Student: How does a nanobody grip a site where oily side chains lie among charged groups and backbone that needs hydrogen-bond partners? The target is a nucleotidyltransferase family protein from Bacteroidota.

Target sequence: MIPQQAAIQHYFGSQPVQKAYLFGSQARGEATTDSDIDILVELEPMVSLFDFVRMKLQLEDLLHLSVDLVSANGLSPHVKPYIDQDKMLIYEKTAN

Starting nanobody: QVQLQESGGGLVQPGGSLRLSCAASGSVFGIQTMGWYRQPPGKQREWVATIFRHGITIYADSVKGRFAISRDNAKNTVYLQMNDLKPEDTAVYYCNAELPDGDSWGQGTQVTVSS

The predicted pose of the binder on its target:
């Protein structure tokens, strides 16, 4: 649970994101004040690379921290276990 | 589109070292991770190492302690330092970049470890 989780949830509510997860040092409770925030997103179909980069930059502006935004789509089987071991759901789009 | 250019391959004796480089250009801001794979002669391509944008690294068991992946964000370049090379490390080494809509691959660079 990070201090800015509500802000992240509100941001994702206006974005083409189905689910978002925290992973890495923030999810493990090992973060320092200057730690990057690692976020895994499950994107809606047809999200462009431009939209993906925009979300990363807007999150960085919102949080005043570096954001490592990772899309679950296309994630290699070698990277996925690293993320899955610690990931914590922080946003899920309601089905409406 | 992302273009990847490998360099640094060559012939080296067992126990030797090489450093591979992979320069990324194009739409680089969409890259999620970068890494190295290799294809030994007559075998399937296998994963070697991955580095996240913020510098976290993960390695295949066969190269842990001998290989080190690193990156230079200013140059959009990823490196693979290969130490204590063995004949079984002989392969074409491919740079890989993972993006939300798929992977990009380099052309490969040959590494040959032979006496």

Tutor: It must cover the oily patches while compensating any polar group it separates from water. Structures and outcomes here are all computed, not measured, with each effect drawn from comparing predicted interfaces. Every change is made in the best binder so far, the template. Numbering runs sequentially along each chain.

Student: Does the G30→R, D101→E mutant lose affinity?

Tutor: Yes, a large loss is predicted. G30, in the CDR1 loop, grazes target F52 and V53, while D101 in CDR3 rests on target L49. The mutant has no reliable pose, so contacts cannot tell us which change is responsible.

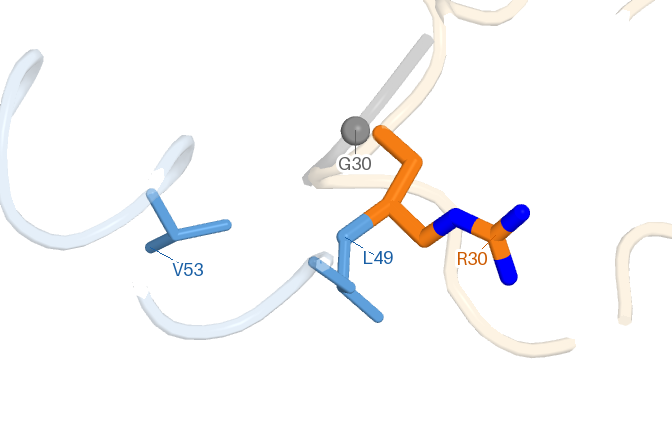
G30→R beside target L49 and V53, with the old residue gray, the new one orange and target residues blue. Each close-up shows one of several predicted models, with close polar atoms joined by dashes; a bond that most other predictions lack is treated as absent in the text.

Student: Is the binder worse after E98→T and P100→Q?

Tutor: No, it is predicted to bind about the same, so the template stays. In CDR3, T98 gives up glutamate's hydrogen bonds to target S76. Q100 keeps proline's packing against target L49 and F52, reaches L43, and forms hydrogen bonds with target V47, S71 and G74. The gains and losses may cancel.

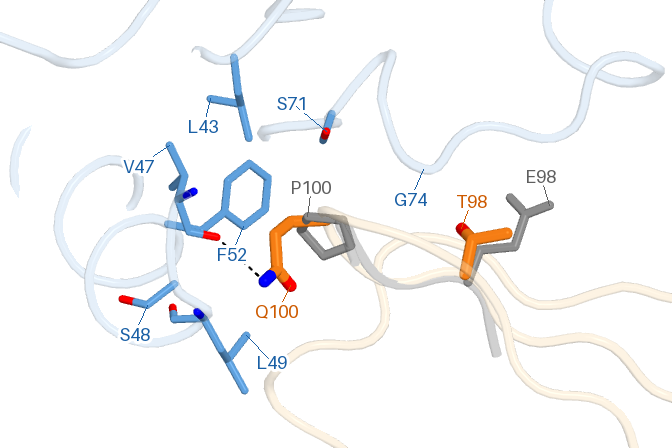
P100→Q and E98→T with target L43, V47, L49, F52, S71 and G74.

Student: Do G30→Y and P100→D make a weaker or stronger partner?

Tutor: Weaker, by prediction, with no dependable pose. Tyrosine adds bulk close to the target, and aspartate puts charge where proline meets oily target L49 and F52. Either could hurt.

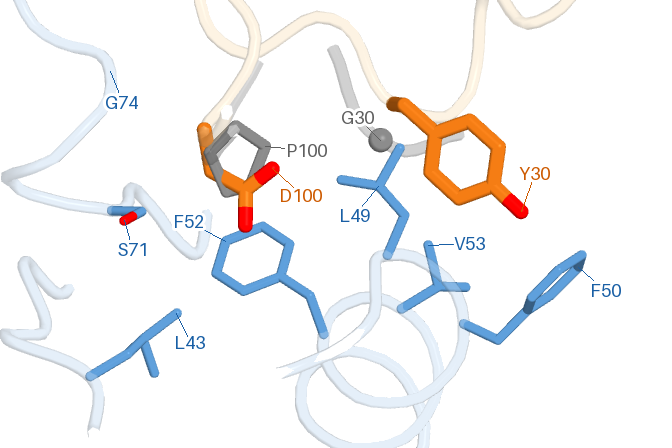
P100→D and G30→Y with target L49, F52, V53 and S71.

Student: Does F52→Y cost affinity?

Tutor: Yes, predicted affinity falls. The binder's F52, in CDR2, sits against target F23, V79, Y82 and I83. A hydroxyl may be hard to accommodate in that hydrophobic cluster, though the mutant's placement is too uncertain to show it.

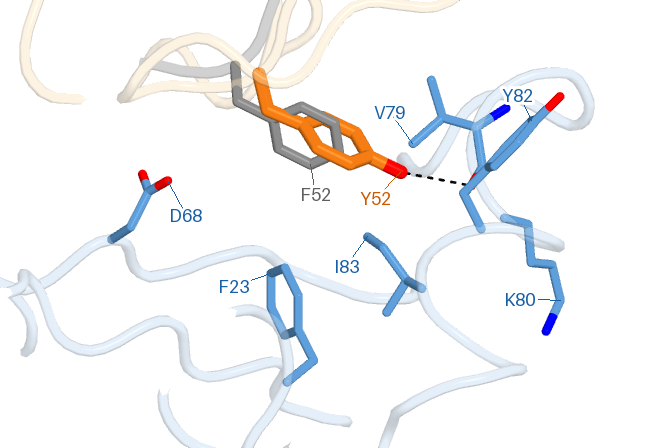
Binder F52→Y with target F23, V79, Y82 and I83.

Student: Is binding worse with F29→L and H54→N?

Tutor: No, it is modelled as better, and this becomes the template. In CDR1, L29 keeps the contact with target V53 and adds L57. In CDR2, histidine's hydrogen bond to target D36 and packing along S66 to D68 give way to an asparagine hydrogen bond with target D38. Either change could supply the gain.

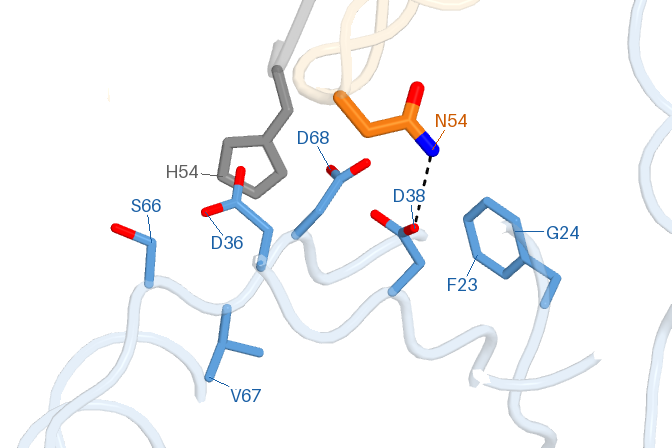
H54→N with target D36, D38, S66, V67 and D68.

Student: Is the I58→M, P100→R mutant weaker or stronger?

Tutor: Much weaker, the prediction suggests, and it finds no convincing pose. I58 in CDR2 lies on target V79, and P100 on target L49, F52 and S71. A long, charged arginine may suit that surface poorly, but methionine could share the blame.

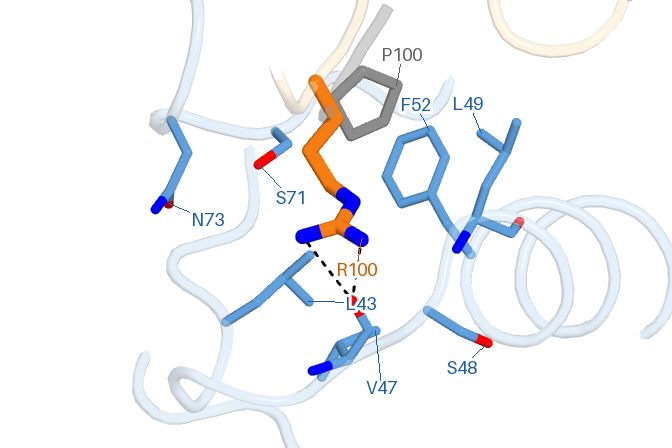
P100→R with target L49, F52 and S71.

Student: Is affinity lost with F52→I and L99→Q?

Tutor: No, predicted affinity is preserved, and the template stands. Of the ring's partners, I52 keeps only target V79, while Q99 in CDR3 loosens leucine's contact with target L49. Binder Q32 and E98 also shed contacts, so the contacts alone don't explain this tolerance.

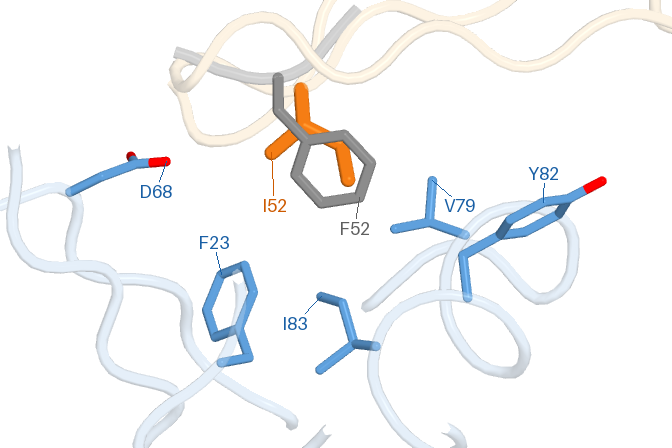
Binder F52→I with target F23, V79, Y82 and I83.

Student: Does F52→I with D101→F bind worse than the template?

Tutor: No, computed binding is about equal, so neither is kept. I52 again retreats to target V79, while F101 settles against target V47 and S48, where aspartate only brushes L49. Binder R53 gains a salt bridge to target D68, but E98 loses a hydrogen bond to target S76. It looks like an even trade.

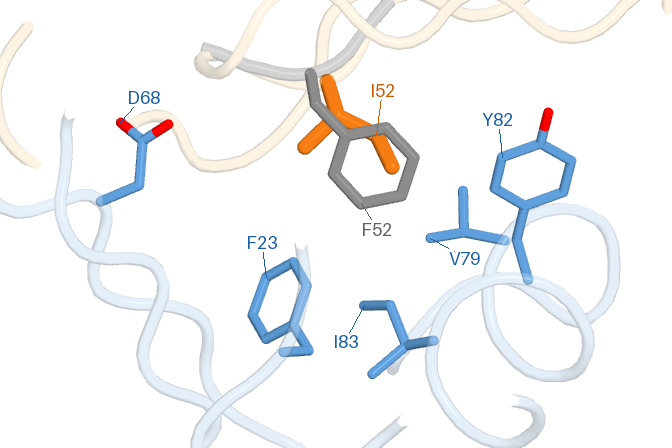
Binder F52→I with target F23, D68, V79, Y82 and I83.

Student: Does Q32→I weaken or strengthen the partnership?

Tutor: It weakens it in the model. Both side chains at this CDR1 position touch target F52, V70 and S71, but only glutamine can hydrogen-bond to the S71 backbone. That bond probably matters, although binder P100 also loses its contact with target S71.

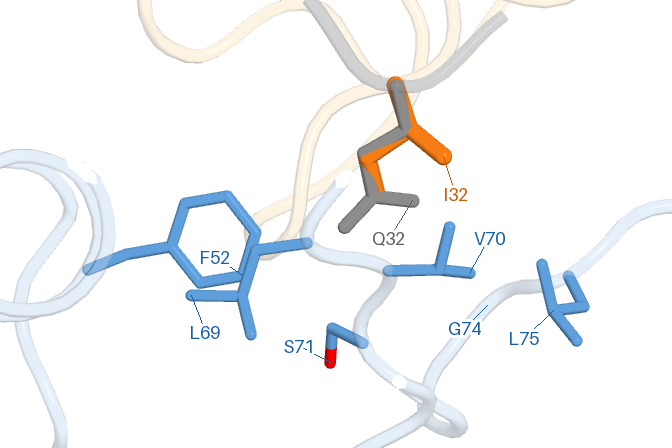
Q32→I with target F52, V70 and S71.

Student: Does the Q32→L, R53→Y mutant lose affinity?

Tutor: Yes, the expected loss is large, and no clear pose emerges. Leucine also lacks the amide that bonds to target S71. Binder R53 in CDR2 only skims target D68, but a tyrosine there may add its own penalty.

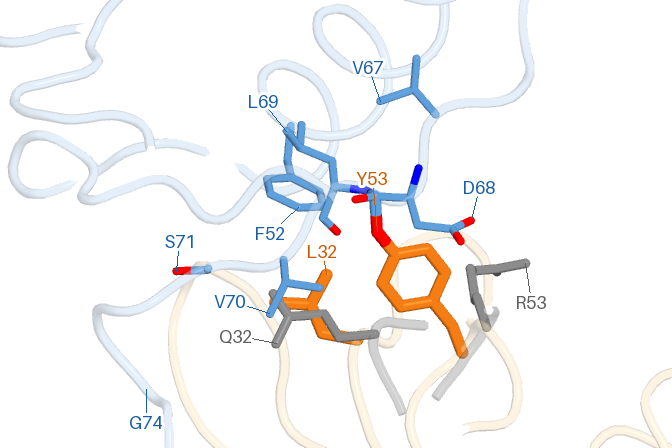
Q32→L and R53→Y with target F52, D68, V70 and S71.

Student: Is the current template a worse binder after F52→Y?

Tutor: Yes, far worse by prediction, again without a trustworthy pose. Phenylalanine still meets target F23, V79, Y82 and I83 here. A loss in both backgrounds suggests that the cluster has no room or no partner for the hydroxyl.

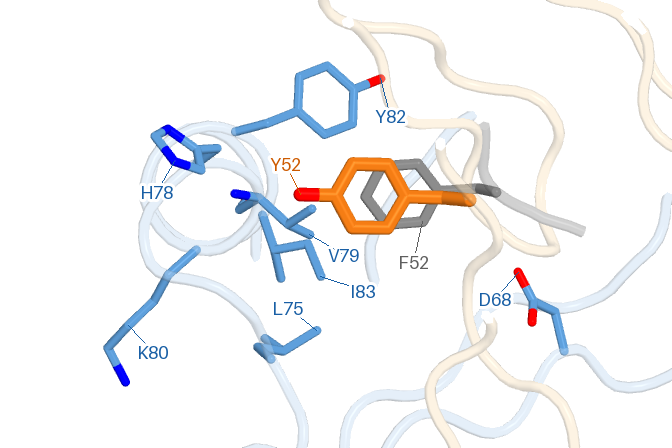
Binder F52→Y, laid onto the template's pose, with target V79, Y82 and I83.

Student: Do L29→V and G30→P give a weaker or stronger partner?

Tutor: A far weaker one is predicted, with its placement unresolved. Valine may fall short of target V53 and L57, which leucine reaches. Proline may distort CDR1 where glycine passes close to target L49, F52 and V53.

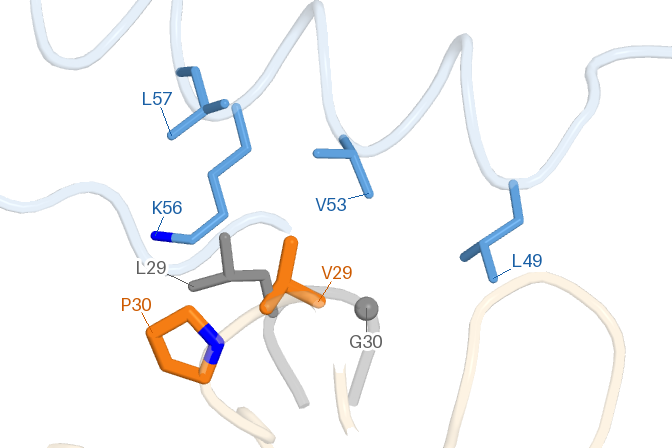
L29→V and G30→P with target L49, V53 and L57.

Student: Do L29→F and P100→T reduce affinity?

Tutor: Yes, modelled affinity drops. F29 merely grazes target L49 and V53, giving up leucine's packing on V53 and L57. T100 keeps target F52 and S71 but loses L49, as does binder L99. Thinner coverage of this helical patch is a plausible cause.

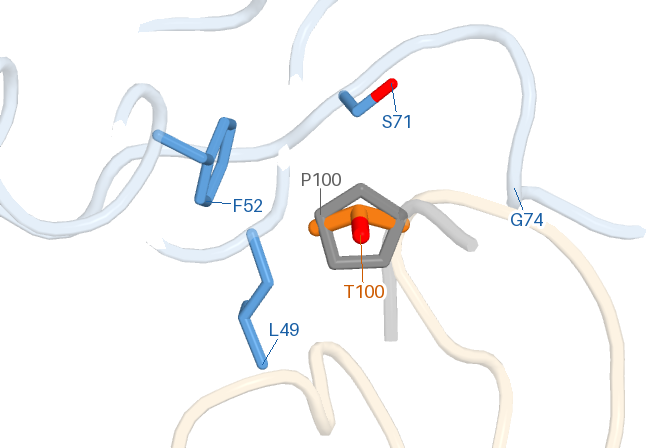
P100→T with target L49, F52 and S71.

Student: Is the binder worse after G30→A and D101→E?

Tutor: No, its predicted binding is similar, and the template is retained. Both positions move from glancing contact to packing against target L49, while binder L99 lets go of it. Since glutamate is tolerated here, arginine becomes the likelier culprit in the earlier G30→R mutant, though the templates differ.

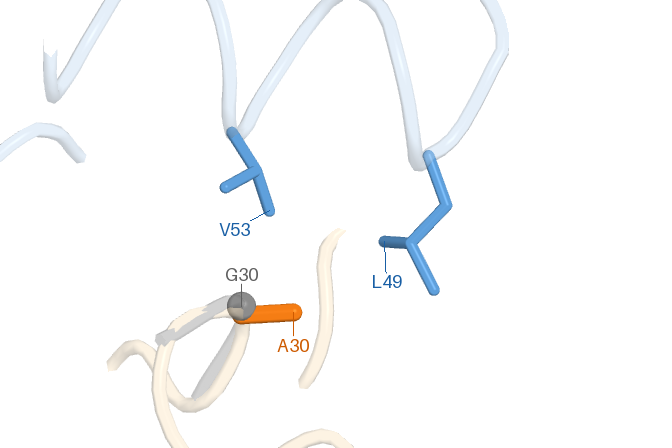
G30→A with target L49 and V53.

Student: Is the F52→I, I56→V mutant weaker or stronger?

Tutor: Stronger, it appears from the prediction, and both CDR2 changes enter the template. I52 holds target V79 and Y82 but gives up F23 and I83, and V56 keeps target Y82. The backbone of binder N54 gains a hydrogen bond to target D68, while E98 trades one with target S76 for packing on L75. As F52→I gives no gain in its other pairings, the smaller side chains may help the loop settle together.

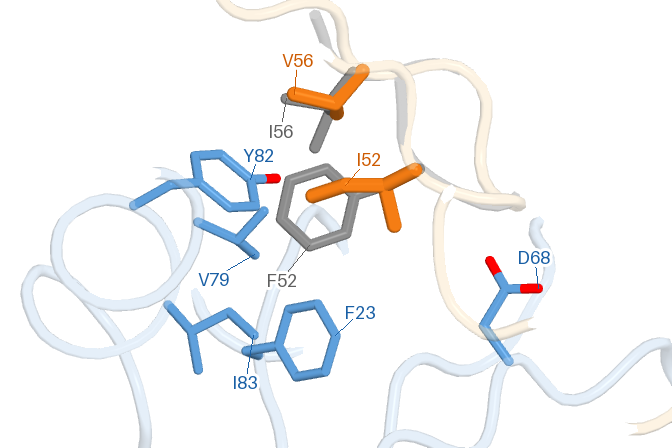
Binder F52→I and I56→V with target F23, V79, Y82 and I83.

Student: Does G30→M lose affinity?

Tutor: Yes, a loss is computed. Methionine presses on target L49 and V53, which glycine hardly reaches, and binder D101 also gains target L49. However, L99 loses that contact and N54 loses its backbone bond to target D68. The extra bulk may shift the binder.

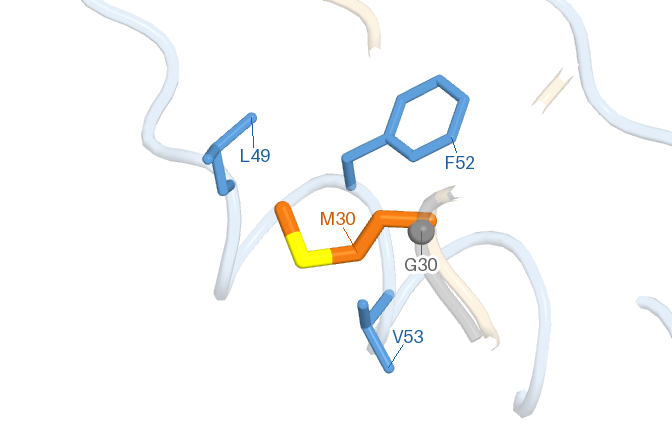
G30→M with target L49, F52 and V53.

Student: Is binding worse after R53→V?

Tutor: No, it is predicted to be better, making this the template. Arginine lies against target D68 but also near the positive target K56. Valine keeps the D68 contact without the charge, so relief of repulsion is the likely benefit. Binder N54 meanwhile swaps its backbone bond to target D68 for packing.

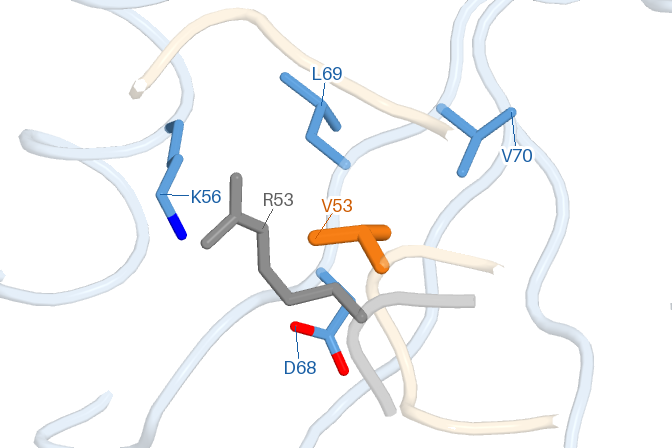
Binder R53→V with target K56 and D68.

Student: Do I58→L and G102→F make it weaker or stronger?

Tutor: Apparently neither, in the model, so the template stays. L58 keeps target V79 but loses H78, and binder P100 slips off target L49. Position 102 in CDR3 makes no lasting contact as either residue.

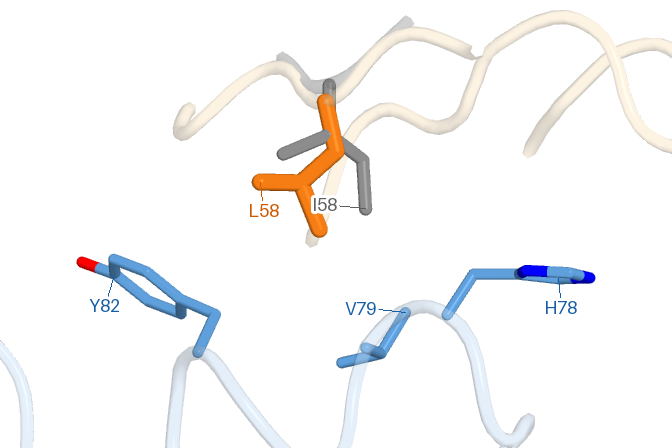
I58→L with target H78, V79 and Y82.

Student: Does the I58→L, D103→E mutant lose affinity?

Tutor: No, expected affinity holds, and neither change is adopted. L58 stays on target V79 and exchanges H78 for Y82, perhaps an even swap. Neither acid at CDR3 position 103 steadily engages the target.

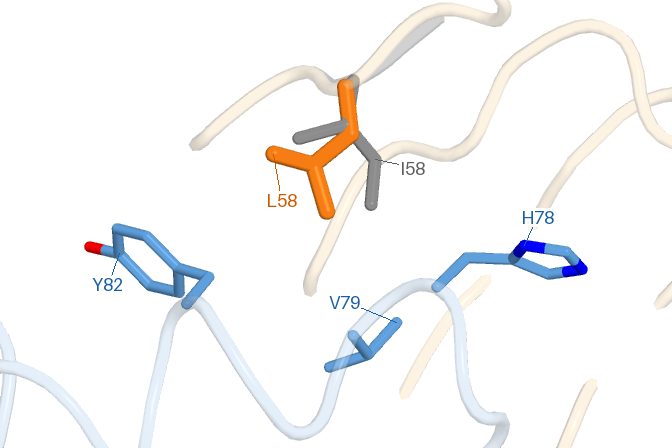
I58→L beside target H78, V79 and Y82.

Student: Which design comes out best overall?

Tutor: The one carrying F29→L, F52→I, R53→V, H54→N and I56→V. It is predicted to bind far better than the starting nanobody, with moderate confidence in its interface.

Final sequence: QVQLQESGGGLVQPGGSLRLSCAASGSVLGIQTMGWYRQPPGKQREWVATIIVNGVTIYADSVKGRFAISRDNAKNTVYLQMNDLKPEDTAVYYCNAELPDGDSWGQGTQVTVSS

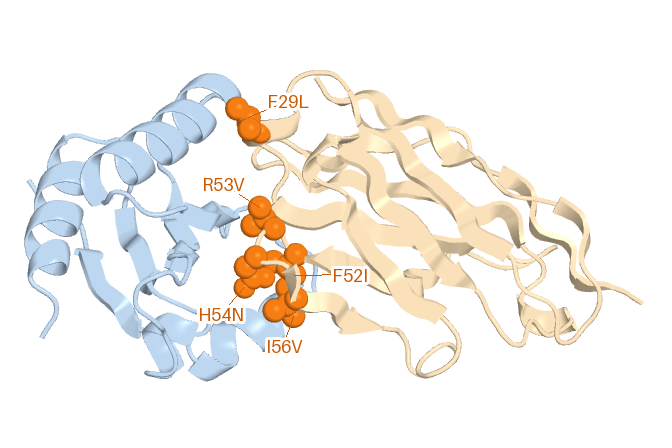
The final complex, with the target pale blue, the binder pale orange and side chains that differ from the start as orange spheres.

Student: What does this target want from a binder?

Tutor: The predictions favor compact, nonpolar side chains on two patches. Binder L29, L99 and P100 cover the helix bearing target L49, F52 and V53. Binder I52, V56 and I58, with framework W47, cover target H78, V79 and Y82.

They also favor well-placed polar groups: binder Q32 bonding to the backbone of target S71, N54 to target D38, and E98 to the backbone of target S76. The evidence is clearest for Q32, whereas E98 can be replaced when P100→Q accompanies it. Near target K56, neutral valine is preferred to arginine at binder position 53.

They argue against tyrosine at binder position 52, bulk at 30 and an oily replacement for glutamine at 32. Charge at 100 also looks risky, although it appears only alongside other changes.